The starting design was a 65-residue minibinder that laid its first two helices against the target, a rhodanese domain-containing protein.

Target sequence: MNEDQIRFYESKLQFEIDPWDSKAAIDAGENIVVIDARSAEAFARERIPGAISIPHRTISVETTAGIDRSALIVTYCDGIGCNASTKGALEMARLGFRVKELIGGLEWWKRDGYPTEGTSSGSCEIGSCGCDGIDSSESVS

Starting binder: QDVLNPIEEVIWRHLREKIRRLVRRERAAGEPVDRAAIAYRYYRYYSEEYGDLPRVLRVLLREPN

Predicted complex (target, then binder):
């Protein structure tokens, strides 16, 4: 055991964020950009509202050109043990962004009762016309 | 008294700061504050990621603020 392990855990904690703090920051309108580092197919099925789909293998200057460079980037994937978020966070950090990983990913987001979007996120409404958002307001308790 | 090892202390400090920030925010908003519930919810995230941390939890719950 040595100082290297302590330094690693200090750094890891600084670069992680839990769903509770993430939701609070989003609701408060903080300058935060949530990136779904999973496949586009996974994103389409179910995702954190407002997240941007950038699969970790596709992160580049081009795919991130529209992102405010002063924003806090939060990467996520399915949950504990899913390394797409870590790979995405590494690539975003290499591009110069300030980055944290969402611990527990989409799994813990849902466990906390927060809303999701996507083709399998619920019986929205009228998904029949592709009119997402007309209807599935998360204003319920 | 619970004595935290160096890694437990790092995690404890991190959680303590999260708890203090939220307590201040809730109090400023005029909301009733249940510090123990807040501490337990943050603890749950980190114990599920880093493994059970009973000494950290006990120290977090003993703090008056």
């Amino acid at each position: 055991m040595n100082e290297d392990q302590i330094r690693f855990y200090e750094s890891k904690l600084q670069f992680e964020i839990d769903p509770w703090d993430s939701k609070a920051a989003i609701d408060a309108g903080e300058n935060i950009v949530v990136i779904d580092a999973r496949s586009a197919e996974a994103f389409a099925r179910e995702r954190i509202p407002g997240a941007i789909s950038i699969p970790h293998r596709t992160i580049s200057v081009e795919t991130t050109a529209g992102i405010d460079r002063s924003a806090l980037i939060v990467t996520y994937c399915d949950g504990i043990g899913c390394n797409a978020s870590t790979k995405g966070a590494l690539e975003m950090a290499r591009l110069g962004f300030r980055v944290k990983e969402l611990i527990g990913g989409l799994e813990w987001w849902k466990r906390d009762g927060y809303p999701t979007e996507g083709t399998s996120s619920g019986s929205c409404e009228i998904g029949s016309c592709g009119c997402d958002g007309i209807d599935s307001s998360e204003s319920v308790s | 008294q619970d004595v935290l090892n160096p890694i437990e202390e790092v995690i404890w400090r991190h959680l303590r700061e999260k708890i203090r920030r939220l307590v201040r925010r809730e109090r400023a908003a005029g909301e009733p504050v249940d510090r123990a519930a807040i501490a337990y919810r943050y603890y749950r995230y980190y114990s599920e990621e880093y493994g059970d941390l009973p000494r950290v939890l006990r120290v977090l719950l003993r703090e008056p603020n």

All structures and changes in binding described here were computed, not measured.

On binder helix 1, P6, I7, V10 and H14 followed a target helix from I6 to L13, while K18 paired with the target's D18 and D21. Binder helix 2 gathered I38, R41, Y42 and Y45 around the target's W20, then continued past its W108 and I103 toward K12.

The first variant combined Y42V and Y45F on helix 2 and scored below the starting design. Both tyrosines had packed against the target's D18 and W20, with Y42 hydrogen bonding to D21 and Y45 to D112 and the W20 backbone. Neither replacement could make those bonds, but with no reliable pose for the variant, the cause remained uncertain.

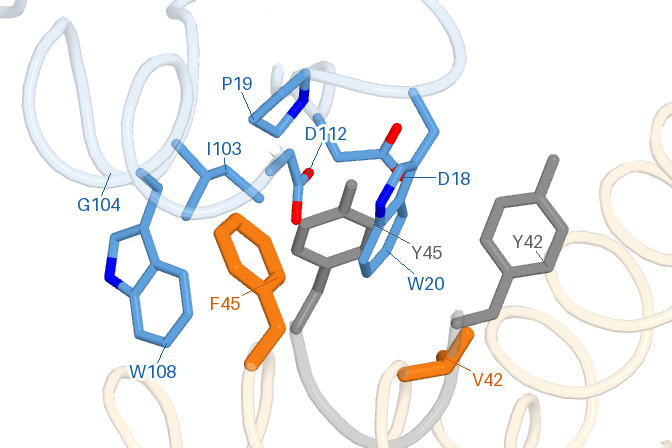
Y42V and Y45F near target D18, W20, W108 and D112, with old side chains in gray, new ones in orange and target residues in blue. Throughout, dashed lines are the polar contacts of just the one model drawn; a bond that most other predictions lack is treated as absent in the text.

K18Y, on helix 1, sent computed binding sharply down. The lysine had formed salt bridges with the target's D18 and D21, and without it the binder could not be placed with confidence. A bulky, neutral ring was probably a poor substitute for a positive charge between two carboxylates.

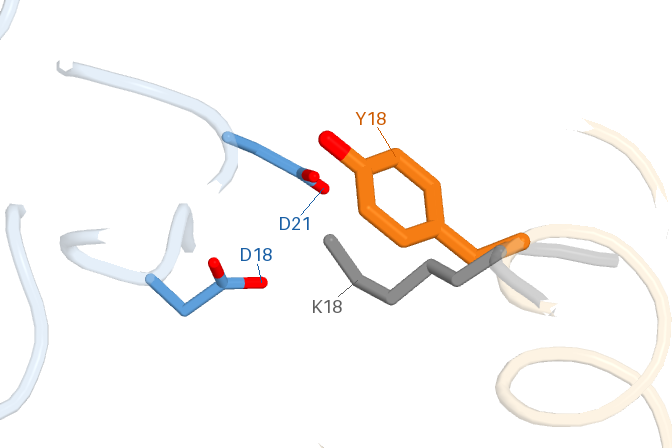
K18Y laid onto the earlier pose, beside target D18 and D21.

Pairing H14Y with K18Y also scored far below the running best, still the starting design. The binder's H14 had rested on the target's L13, but no trustworthy pose showed what a tyrosine did there. K18Y had already been damaging alone, so this revealed only that H14Y did not rescue it.

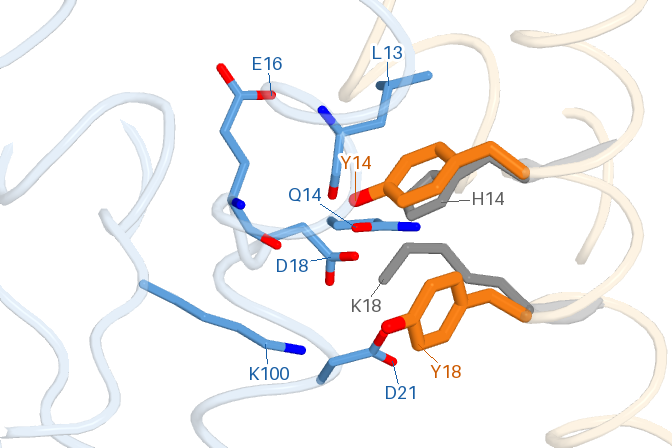
H14Y and K18Y laid onto the earlier pose, near target L13, E16, D18 and D21.

With K18M and E49D, computed binding fell steeply and the binding mode became uncertain. Methionine kept much of lysine's shape but offered the target's aspartates no charge. On helix 2, shortening E49 may also have strained its salt bridge to the target's K12, though the two effects could not be separated.

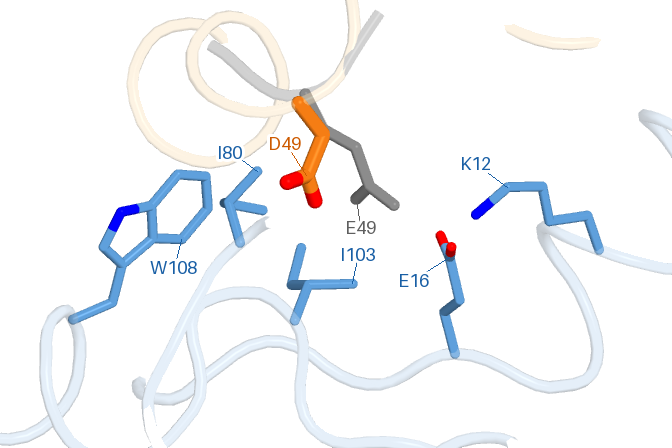
E49D laid onto the earlier pose, near target K12, E16 and I103.

Y50D, on helix 2, scored far below the running best. The tyrosine had lain against the target's Y9, K12 and L13 and hydrogen bonded to K12 and E16. No dependable pose emerged, but aspartate presumably gave up the ring's packing while bringing a negative charge toward E16.

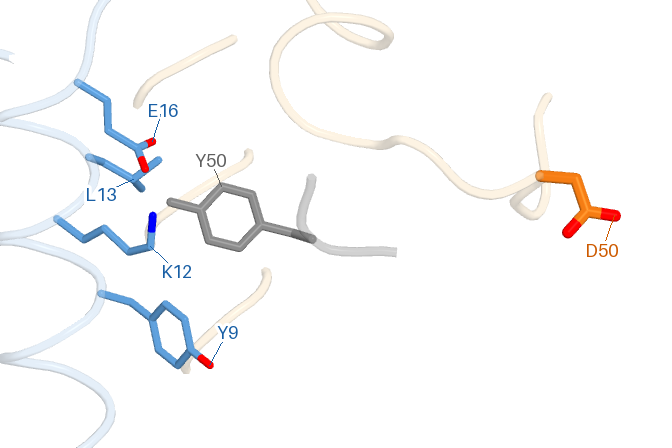
Y50D laid onto the earlier pose, among target Y9, K12, L13 and E16.

The triple substitution I7F, K18L and E48Y produced a large drop in computed binding. Binder I7 had touched the target's Y9, and binder E48 had leaned on W108 while pairing with R111. The new contacts were unresolved. Losing the lysine's charge could have been enough, so little could be concluded about either new ring.

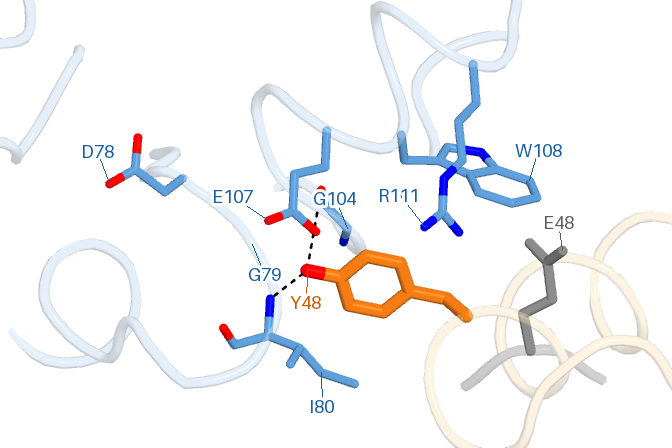
E48Y near target I80, E107, W108 and R111.

Computed binding went down heavily with Y45V alone. The tyrosine had spanned the target's D18, P19, W20, W108 and D112, and the variant found no convincing placement. A short side chain branched next to the backbone probably reached too little of this central patch, and valine is also a weak helix former.

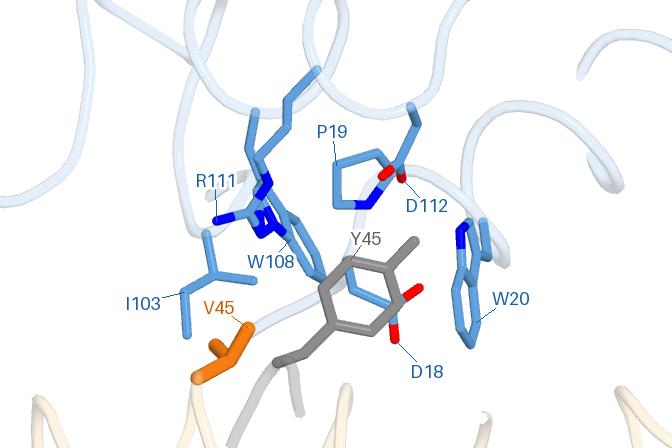
Y45V among target D18, P19, W20, W108 and D112.

L22R, on helix 1, scored above the starting design and became the running best. Leucine had simply packed against the target's W20. Arginine kept that contact, hydrogen bonded to the W20 backbone and formed a salt bridge with D21, while binder I11 gained contact with target L13. Its long stem and charged tip seemed well suited to a tryptophan beside an acid.

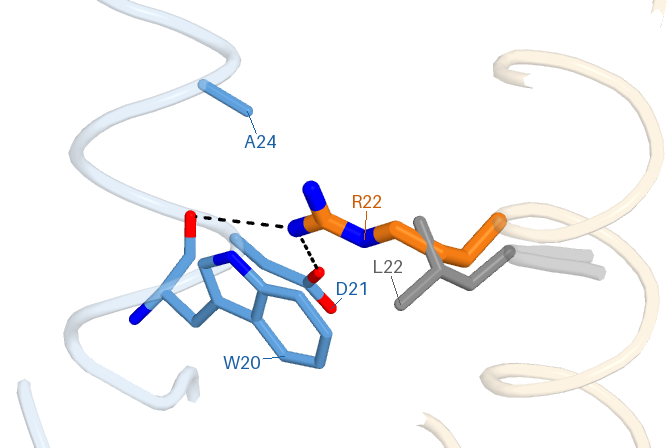
L22R beside target W20, D21 and A24.

On that background, E48H left computed binding about level and was not kept. Histidine still lay against the target's W108 but lost the salt bridge to R111, and the binder's I11 slipped off target L13. That salt bridge therefore appeared to contribute little.

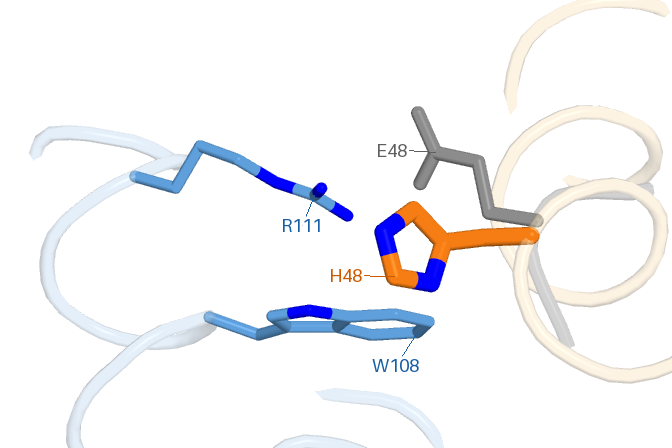
E48H beside target W108 and R111.

A variant carrying R21I, R41N and R44H scored below the running best. Binder R21 had only grazed the target, and H44 exchanged a like-charge approach to target R111 for a hydrogen bond. N41 still touched the target's W20 but lost arginine's salt bridge to D112 and hydrogen bond to Y114, and binder Y45 lost its bond to the W20 backbone. Position 41 was the likeliest cause, although it was not tested alone.

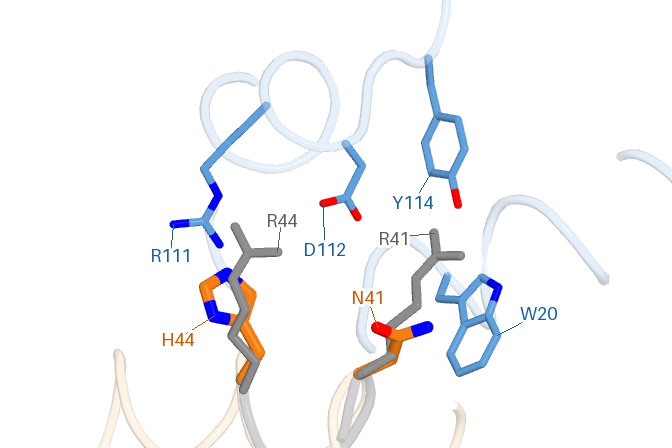
R41N and R44H near target W20, R111, D112 and Y114.

Together, R41K, Y46T and Y50R drove computed binding far down, leaving no reliable pose. Lysine preserved R41's charge without its hydrogen-bonding geometry. The other substitutions removed rings that had both covered the target's L13, with Y46 also reaching I103, and R50 may have been repelled by target K12. Any of these could have contributed.

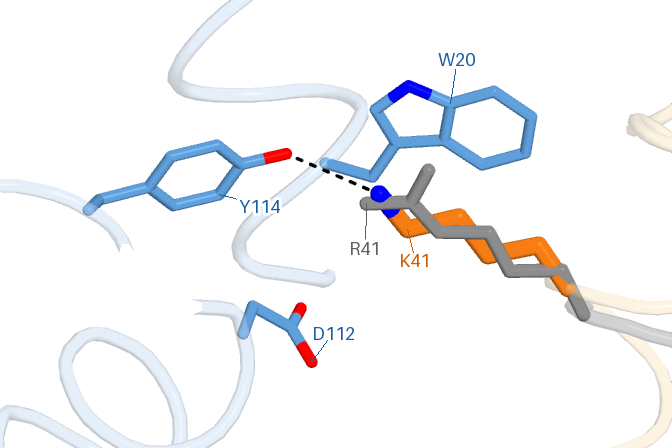
R41K beside target W20, D112 and Y114.

V10R, I11L and R22P, all on helix 1, scored far below the running best. Binder R10 added a salt bridge to target E10, L11 stayed on target L13, and binder R21 found target E30. P22 still touched the target's W20 but lost the backbone hydrogen bond and the bridge to D21. Those losses, along with proline's tendency to disrupt a helix, plausibly outweighed the new ion pairs.

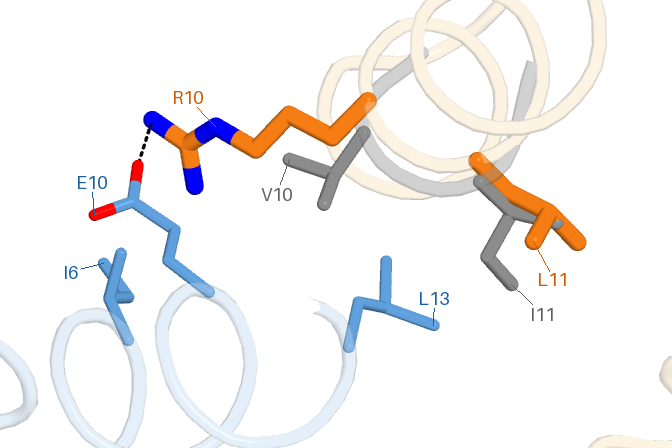
V10R and I11L near target I6, E10 and L13.

With E26M and Y45L, computed binding went up, and both were carried forward. Binder position 26 went from brushing the target's W20 to making no consistent contact. L45 gave up the tyrosine's hydrogen bonds and packed against target D18, I103 and W108. Binder R44 left target R111 for W108 and binder E49 reached I103, although I11 lost its contact with target L13. Leucine may have fitted this hydrophobic patch where valine fell short, but its share of the gain was not isolated.

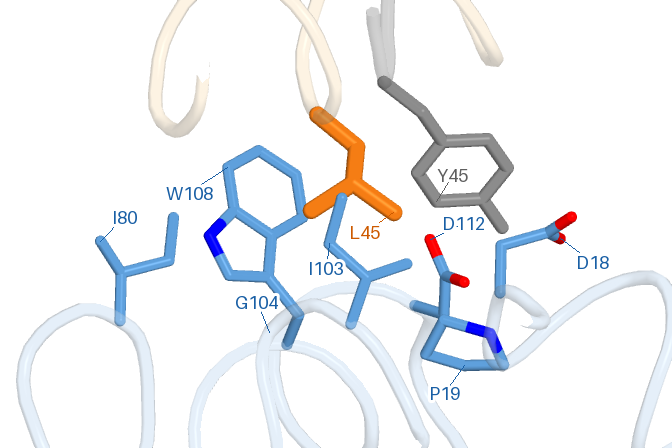
Y45L among target D18, P19, I103, W108 and D112.

K18I with E49D scored far below the new running best, and its placement was uncertain. Isoleucine could not replace the salt bridges to the target's D18 and D21, while aspartate had less reach toward its K12 and I103. The result fitted a need for charge at binder position 18, without clearing E49D.

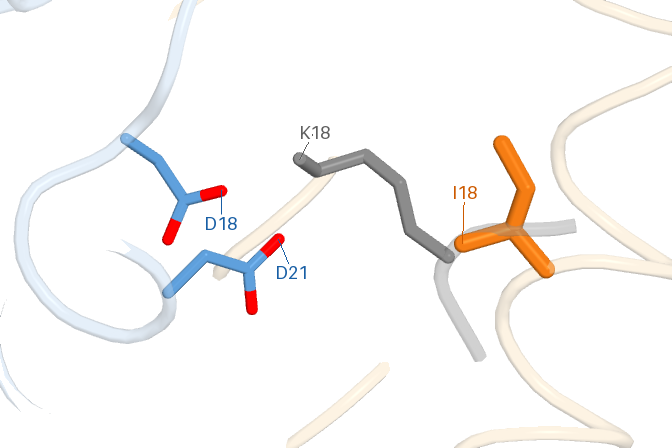
K18I laid onto the earlier pose, beside target D18 and D21.

The combination of E48A, E49Q and P54S raised computed binding and became the running best. A48 kept contact with the target's W108 without the bridge to R111. Q49 only skimmed target K12, E16 and I80, shedding a salt bridge and the I103 contact but also an unfavorable charge beside E16. Binder I7 lost contact with target I6, and position 54, on helix 3, had no stable target contact before or after. Relief of repulsion was one possible reason, but the contacts did not clearly explain the gain.

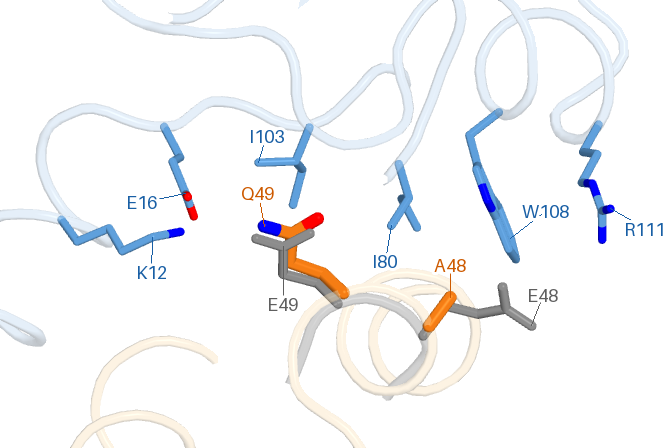
E48A and E49Q near target K12, E16, W108 and R111.

Y42M scored about the same as the running best and was not retained. The tyrosine had packed against the target's D18 and W20 and hydrogen bonded to D21, whereas methionine hardly reached D18. The contacts did not explain why this loss cost so little.

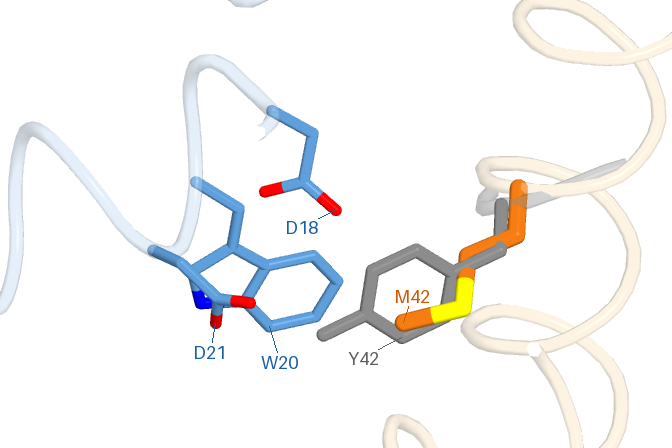
Y42M beside target D18, W20 and D21.

Computed binding was essentially unchanged by R22Q, so arginine stayed. Glutamine still lay on the target's W20 and replaced the salt bridge to D21 with a hydrogen bond. Binder R25 and M26 picked up target A24 and W20, respectively, while V10 lost target Y9. A neutral polar partner for D21 apparently sufficed here.

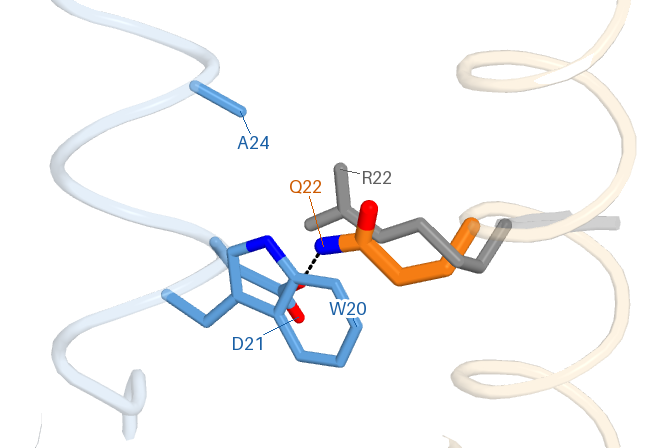
R22Q beside target W20, D21 and A24.

The best design overall carried L22R, E26M, Y45L, E48A, E49Q and P54S. It scored far above the start, with a confidently predicted interface.

Final binder: QDVLNPIEEVIWRHLREKIRRRVRRMRAAGEPVDRAAIAYRYYRLYSAQYGDLSRVLRVLLREPN

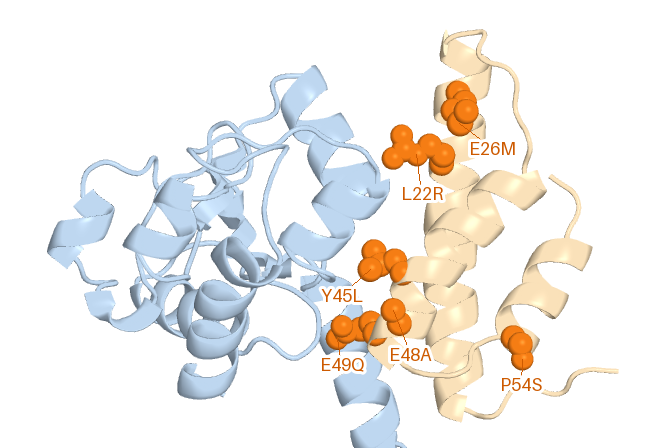
The final complex, with the target in pale blue, the binder in pale orange and side chains that differ from the start as orange spheres.

The predictions favored a binder that met the target's D18 and D21 with lysine at position 18 and with arginine or glutamine at 22, where the side chain could also lie on W20. They supported keeping binder R41 against target W20, D112 and Y114, and tyrosines at 46 and 50 over target L13, though of these three only position 50 was tested alone. Leucine at 45, facing target I103 and W108, and neutral residues at 48 and 49 were favored as parts of combined substitutions. Binder position 42 tolerated methionine, and position 48 needed no salt bridge. The changes to avoid, on these predictions, were an uncharged residue at 18, valine at 45, aspartate at 50 and, less certainly, a shorter side chain at 41 or proline at 22.